# Mutating a minibinder against GrpE

The target is protein GrpE from Bacillota.

Target sequence: MNKETQPVEELEELNEEAGCQEANGDCQCETESEVIDETVELKQQIQDLKDQLLRNAAELENFKRRMNEERVREAKYRSQAVITNIIPAIDNFERALSSTVEDENTKTFLTGFKMIHTQLLEALKQEGVEVIKAEGVAFDPTVHQAVMQEAVEGVESGMVLQELQKGYKLKDRVIRPSMVKVSE

Starting minibinder: SSDFAELLPYFKEFVRPVIKLAADKGEDPNEFADEIAKRLMAGASPEQREAIREVFEEVLAENEEEEAQ

The two are predicted to dock like this:
Amino acid sequence: MNKETQPVEELEELNEEAGCQEANGDCQCETESEVIDETVELKQQIQDLKDQLLRNAAELENFKRRMNEERVREAKYRSQAVITNIIPAIDNFERALSSTVEDENTKTFLTGFKMIHTQLLEALKQEGVEVIKAEGVAFDPTVHQAVMQEAVEGVESGMVLQELQKGYKLKDRVIRPSMVKVSE
Amino acid sequence: SSDFAELLPYFKEFVRPVIKLAADKGEDPNEFADEIAKRLMAGASPEQREAIREVFEEVLAENEEEEAQ
Repeated sequence: MNKETQPVEELEELNEEAGCQEANGDCQCETESEVIDETVELKQQIQDLKDQLLRNAAELENFKRRMNEERVREAKYRSQAVITNIIPAIDNFERALSSTVEDENTKTFLTGFKMIHTQLLEALKQEGVEVIKAEGVAFDPTVHQAVMQEAVEGVESGMVLQELQKGYKLKDRVIRPSMVKVSE
Repeated sequence: SSDFAELLPYFKEFVRPVIKLAADKGEDPNEFADEIAKRLMAGASPEQREAIREVFEEVLAENEEEEAQ
């Protein structure tokens, strides 16, 4: 009677009774206990596998997100190497454009150059290239490089006095900082 | 004139990387060069047009040699 209300006895304390913990040896109760134990083990294995699937799914999702972020970043800056190679040619071209020219045919030729220069800068802007602002702003070491200093009356220290060489950025990455003269 | 002669080397150094960029992107360098040349030759003298043409021919030849390697 007590055993019927205590079939549970077989599990928690059963090995201690002269028959009950050694009821560990009895036929039908052992058979049911073995089936129940196997069911509990299988349910635990199922739960462990479910937990592993959830962890693996989370890891896969994190990997997918990271790979997509890398792919977007690569596409974002695909043109950087090409732009870096073009910038010195733009510098030389702009230096030529500041020449004083008196010959009429050469003035017309130079006008054509100015048109092409403008179109190139517009195409670079469409690719996300921007000229870094240098004149009239405070010096910013993330986008400017100070190559000269000069004390100027009435000008606060740390201001950009003159742009010596244009800087360029591609979207939010600085390709070349502006080289500037700053106030002391 | 001497003004034009002084500008011609700057023109060549500007066009060279632009033509290479077009070739690297898979565009036809000859068509790209023709488009640029049309804009530059507007109002140019016959001598200036020939000089412009020669610069483009030199740059295109340089580009072809580099690609052949």

All structures and effects on binding described here come from computation, not experiment.

## F11D + R39N + L40F

The first candidate alters F11 in the binder's first helix and R39 and L40 in its second. Their original contacts are unknown, as the starting design cannot be placed reliably on the target. The predicted effect on binding is negative, and the start remains the incumbent. The candidate's placement is also uncertain, so contacts offer no explanation.

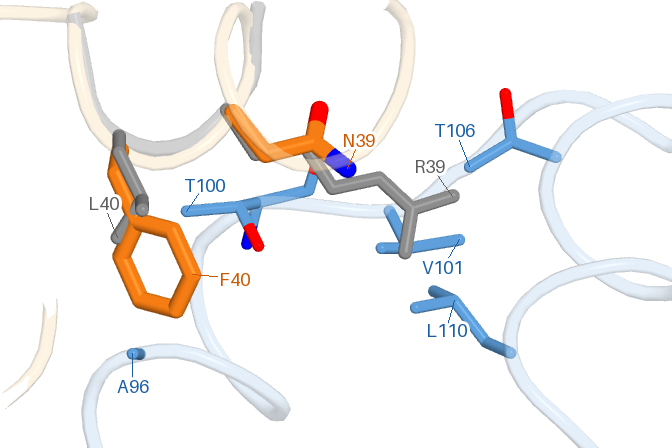
L40F and R39N near target A96, V101 and L110, with the old binder laid onto the new pose (old side chains gray, new ones orange, target residues blue). Each close-up shows one of several predicted models, with close polar atoms joined by dashes; a bond that most other predictions lack is treated as absent in the text.

## D3E + D24F

Two first-helix aspartates, neither with established contacts, become glutamate and phenylalanine. Predicted affinity rises, and the candidate becomes the incumbent. A credible pose now emerges. Binder E3 rests on target V101 and hydrogen-bonds to the backbone of E102 and D103, despite the like charge of D103. Binder F24 lies against target R78, S79 and V82. The pair may secure opposite ends of the helix, though their contributions cannot be separated.

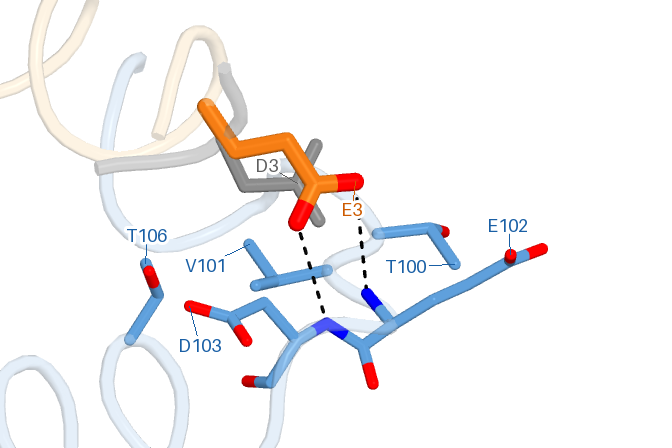
D3E beside target V101, E102, D103 and T106.

## K25N + R39H

Binder K25 grazes target A123, Q126 and E127, while R39 brushes Q119. Replacing both is predicted to disfavor binding, and the incumbent stays. H39 meets target M115 and I116 and hydrogen-bonds to Q119, and binder L7 reaches F109. However, N25 has no lasting partner, binder F14 leaves target F113, and P17 leaves A89. These losses may outweigh the gains.

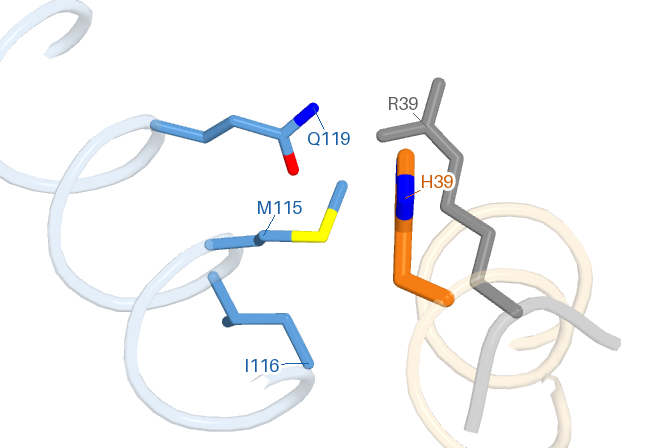
R39H with target M115, I116 and Q119.

## F24Y + I36L

Binder F24 covers target R78, S79 and V82; I36, in the second helix, contacts target I116. Assessed computationally, the candidate performs like the incumbent and is not kept. Y24 retains S79 and V82 but not R78, and L36 still meets I116. Both mutations preserve the general character of the side chain, which probably explains the tolerance.

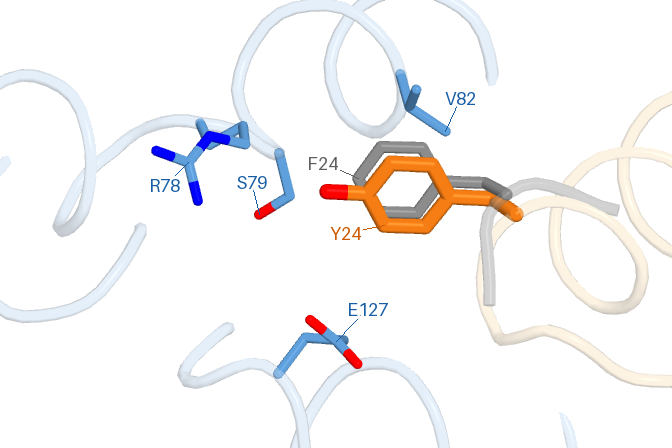
F24Y among target R78, S79, V82 and E127.

## S45P

S45, in the loop before the binder's third helix, makes only glancing contact with target N105. The modelled effect of S45P on binding is positive, and it is carried forward. P45 sits more fully against N105. Its ring supplies nonpolar surface and restricts the backbone, perhaps holding the loop in a useful shape.

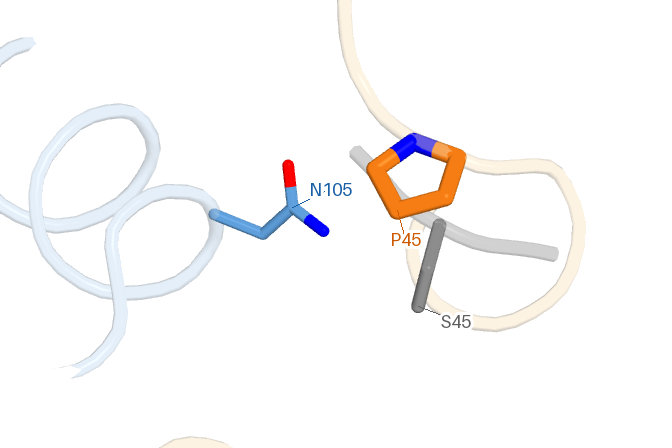
S45P next to target N105.

## V18T

Binder V18, in the first helix, rests on target L120. With threonine in its place, predicted affinity holds steady, and the incumbent is retained. T18, similar in shape but more polar, only skims L120. The valine contact apparently contributes little.

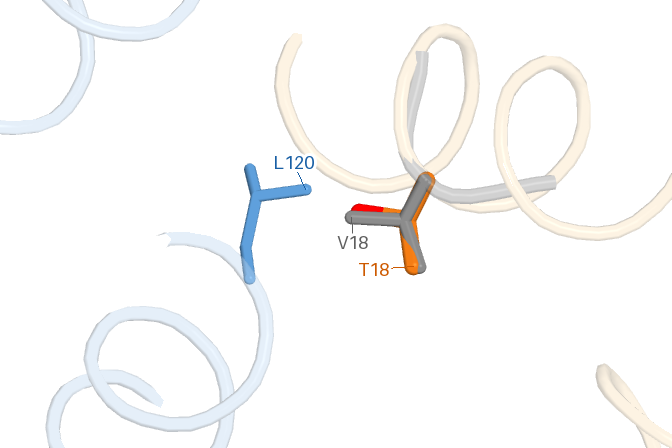
V18T facing target L120.

## E3L + L40F

Binder E3 contacts target V101 and bonds to the backbone of E102 and D103; L40 lies against target G112 and I116. The two mutations are predicted to disfavor binding strongly and are discarded. The candidate no longer has a dependable pose. Leucine cannot make the side-chain hydrogen bonds of glutamate, and phenylalanine may crowd the target helix, so either could be responsible.

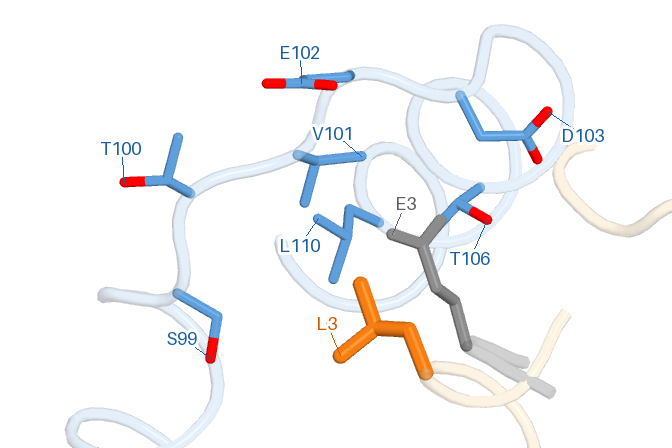
E3L by target V101, E102, D103 and T106.

## Q48T

Q48, in the binder's third helix, leans on target N105. In the model, the threonine candidate underperforms the incumbent and is set aside. T48 loses N105 and merely brushes target F109. The shorter, branched side chain probably cannot span the gap that glutamine crosses.

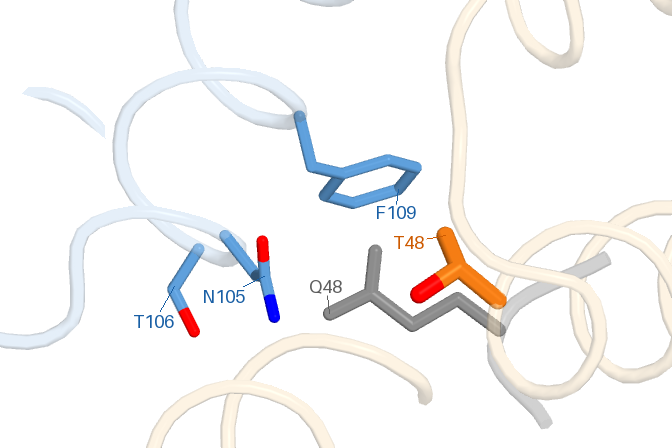
Q48T near target N105, T106 and F109.

## P17A

Binder P17 lies within the first helix, against target I86. The computed effect of P17A on binding is positive, giving a new incumbent. A17 keeps I86, while changes appear elsewhere: binder L7 meets target F109, and E13 contacts A89 and hydrogen-bonds to N92. Alanine restores the backbone NH that proline lacks, plausibly letting a more regular helix settle along the target.

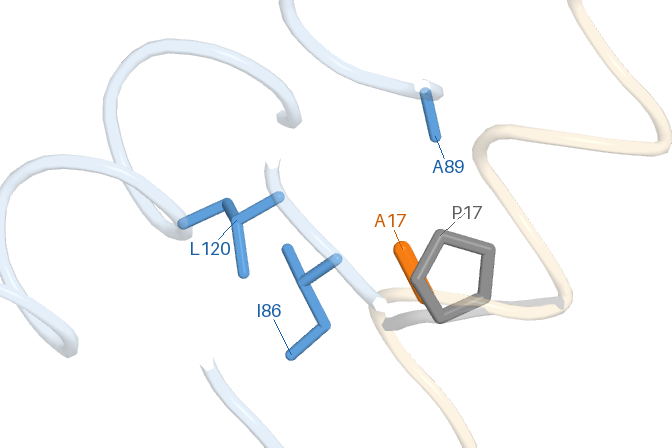
P17A with target I86, A89 and L120.

## E13F

Binder E13 now touches target A89 and hydrogen-bonds to N92. On substitution with phenylalanine, predicted affinity falls, so glutamate stays. F13 only grazes those residues, although binder L40 picks up target F109. The ring cannot replace the hydrogen bond and seems to find little surface to cover in return.

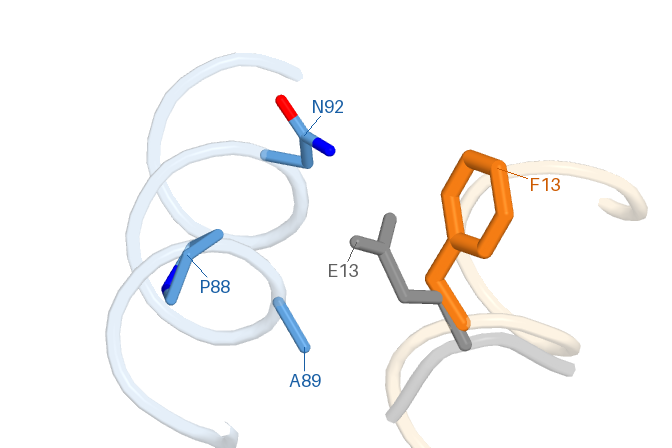
E13F beside target P88, A89 and N92.

## V18F + R39M

Binder V18 contacts target L120, and R39 scarcely reaches Q119. Together the mutations are predicted to favor binding, and both enter the incumbent. F18 spreads across target I116, Q119 and L120, while M39 joins it on I116. Binder L21 also gains target A123, and K25 gains E127. Fuller coverage of this largely nonpolar helix face is the likely benefit, though neither mutation is tested alone.

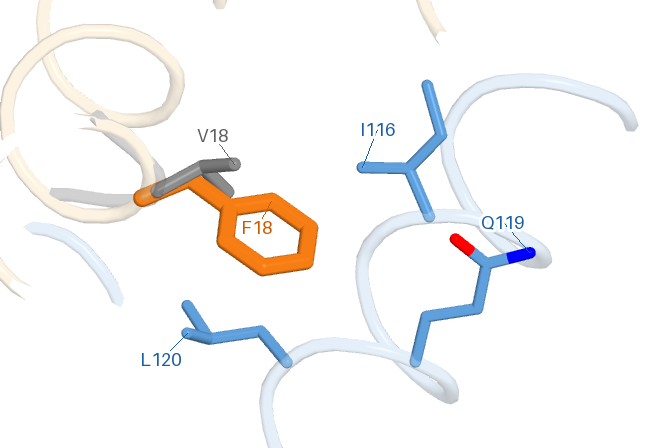
V18F against target I116, Q119 and L120.

## F4W + F11P + F14I

Three first-helix phenylalanines change. Binder F4 contacts target F109, F11 contacts F109 and F113, and F14 nestles among F93, F113, I116, H117 and L120. The candidate is predicted to underperform the incumbent and is dropped.

W4 adds target N105 and T106, P11 keeps the old partners, and I14 gains I90 but loses F113 and I116. Binder L8, L21 and M39 find new contacts, but E3 lets go of the target's V101–D103 loop. A smaller central side chain, a proline within the helix and a dislodged E3 could each contribute.

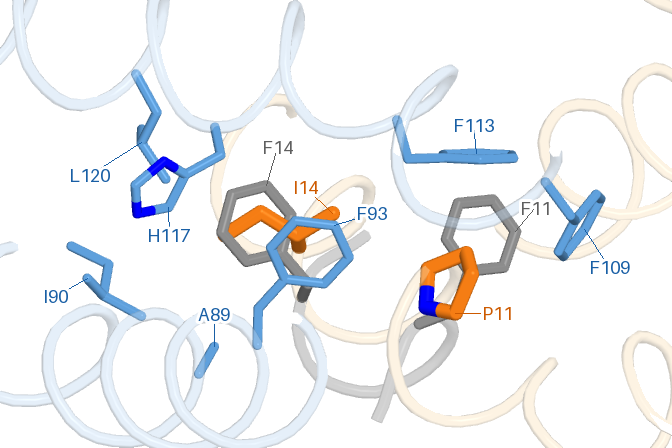
F14I and F11P near target I90, F93, F109, F113, H117 and L120.

## F4A + K25A

Binder F4 rests on target F109, and K25 on target E127. The predicted effect of shortening both to alanine is strongly negative, and the incumbent stands. A4 still touches F109 and hydrogen-bonds through its backbone to T106, but A25 has no persistent contact. Binder E3 loses target V101 and its bond to E102, and L7 loses F109. New contacts from binder L8, M39 and P45 do not compensate, perhaps because the first helix is loosened at both ends.

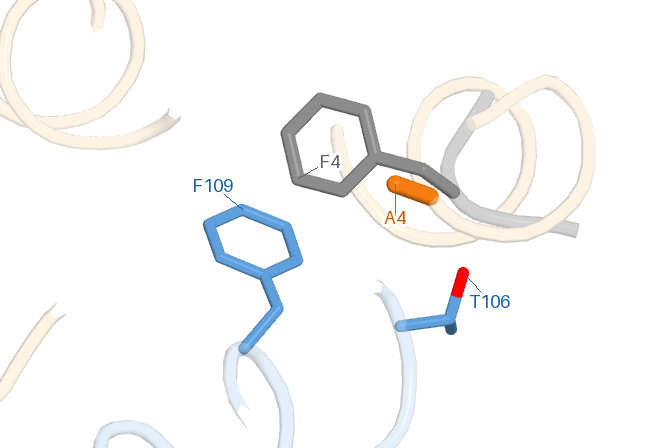
F4A with target T106 and F109.

## Y10F + F11A + F18M

Binder Y10 lies on target N92 and A96, F11 on F109 and F113, and F18 on I116, Q119 and L120. With all three replaced, predicted affinity falls, and none is kept. F10 and A11 retain their partners, but M18 loses Q119. Binder V15 and L40 gain target F113 and K20 gains I86, while L7 leaves F109 and L21 leaves I86. This reshuffling may make up poorly for the aromatic bulk removed.

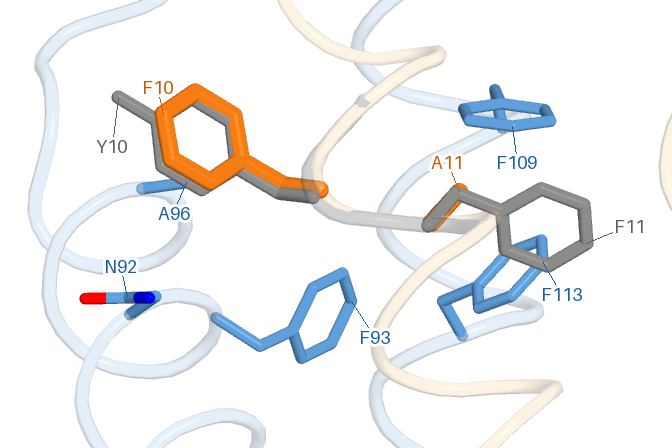
Y10F and F11A near target N92, F93, A96, F109 and F113.

## E35R + I36L + L40A

In the binder's second helix, E35 has no regular target partner, I36 contacts target I116, and L40 contacts G112 and I116. The combination is predicted to favor binding and becomes the incumbent. R35 likewise stays clear of the target, L36 keeps I116, and A40 only brushes it. Elsewhere, binder K25 forms a salt bridge with target E127, and M39 reaches Q119. Less bulk at position 40 may let the helices seat better, but no mutation can be credited individually.

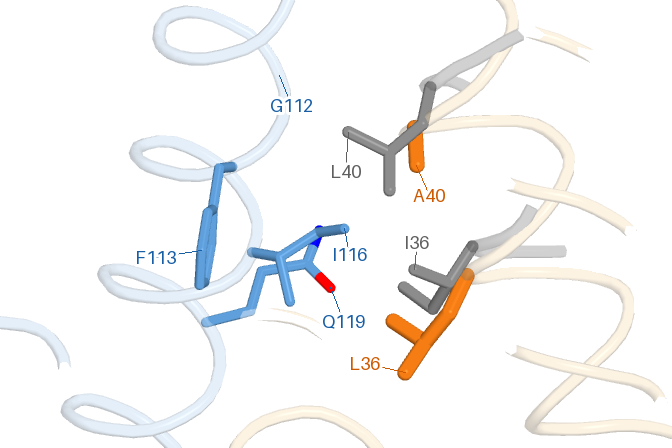
L40A and I36L opposite target G112, F113, I116 and Q119.

## F18N

Binder F18 spans target I116, Q119 and L120. The asparagine candidate underperforms the incumbent in the prediction, so phenylalanine stays. N18 keeps only L120, and the salt bridge from binder K25 to target E127 disappears. Since threonine earlier matched valine here, the cost probably reflects the ring's lost reach more than polarity alone.

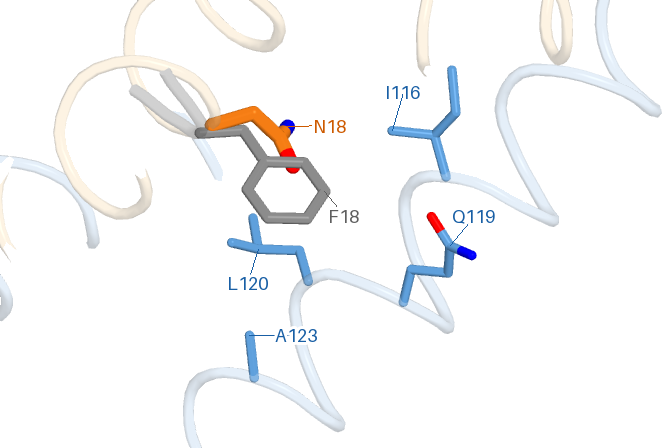
F18N with target I116, Q119, L120 and A123.

## F18P + F24L

Binder F18 covers target I116, Q119 and L120, and F24 covers R78, S79 and V82. The computed effect on binding is strongly negative, and the incumbent is unchanged. P18 retains only L120, and L24 only S79. Binder E3 and E13 lose their hydrogen bonds to target E102 and N92, and F14 leaves F113. Such widespread losses suggest that proline distorts the helix, compounding the removal of two rings.

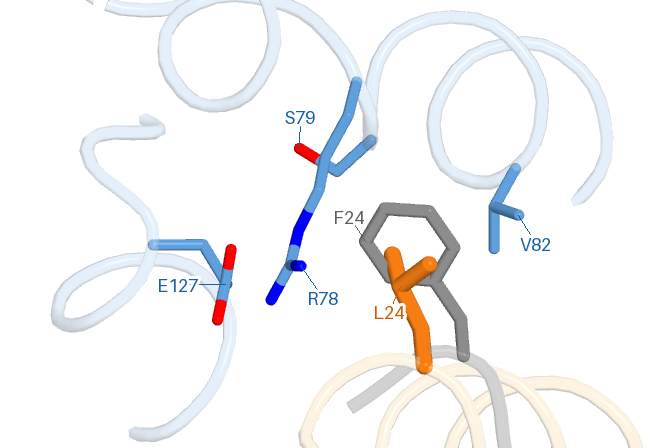
F24L near target R78, S79, V82 and E127.

## The final design and the target's preferences

The best design carries D3E + P17A + V18F + D24F + E35R + I36L + M39 in place of R39, together with L40A + S45P. Its predicted binding is far better than that of the start, and its interface is modelled with confidence.

Final sequence: SSEFAELLPYFKEFVRAFIKLAAFKGEDPNEFADRLAKMAMAGAPPEQREAIREVFEEVLAENEEEEAQ

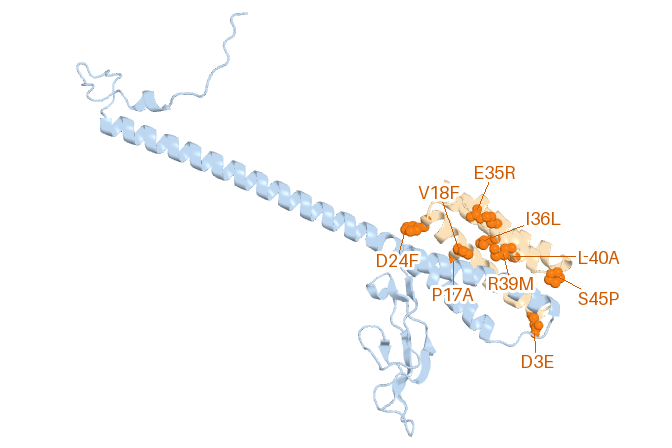
The final complex, with the target pale blue, the binder pale orange and side chains that differ from the start as orange spheres.

The predictions favor a regular first helix that lays large nonpolar side chains along the target's helices. Binder F4, L7 and F11 gather around target F109; F14 sits among I90, F93, F113, I116, H117 and L120; F18 extends the cover to Q119; and L21 meets I86, A123 and L124. An aromatic ring at position 24 suits target S79 and V82, while alanine is preferred to proline at 17.

Around this core, the models favor polar side chains with specific partners: binder E3 for the target backbone at E102 and D103, E13 for N92, and K25 for E127. The second helix supports the interface with L36 and M39 on target I116, alongside a small residue at 40, though these choices were only tested in combinations. Binder P45 and Q48 both suit target N105.

The predictions argue against proline in the middle of the first helix, shrinking its aromatic residues, shortening Q48, or trading its hydrogen-bonding glutamates for nonpolar side chains. They favor mutations that add local contact while preserving the fit along the rest of the helix.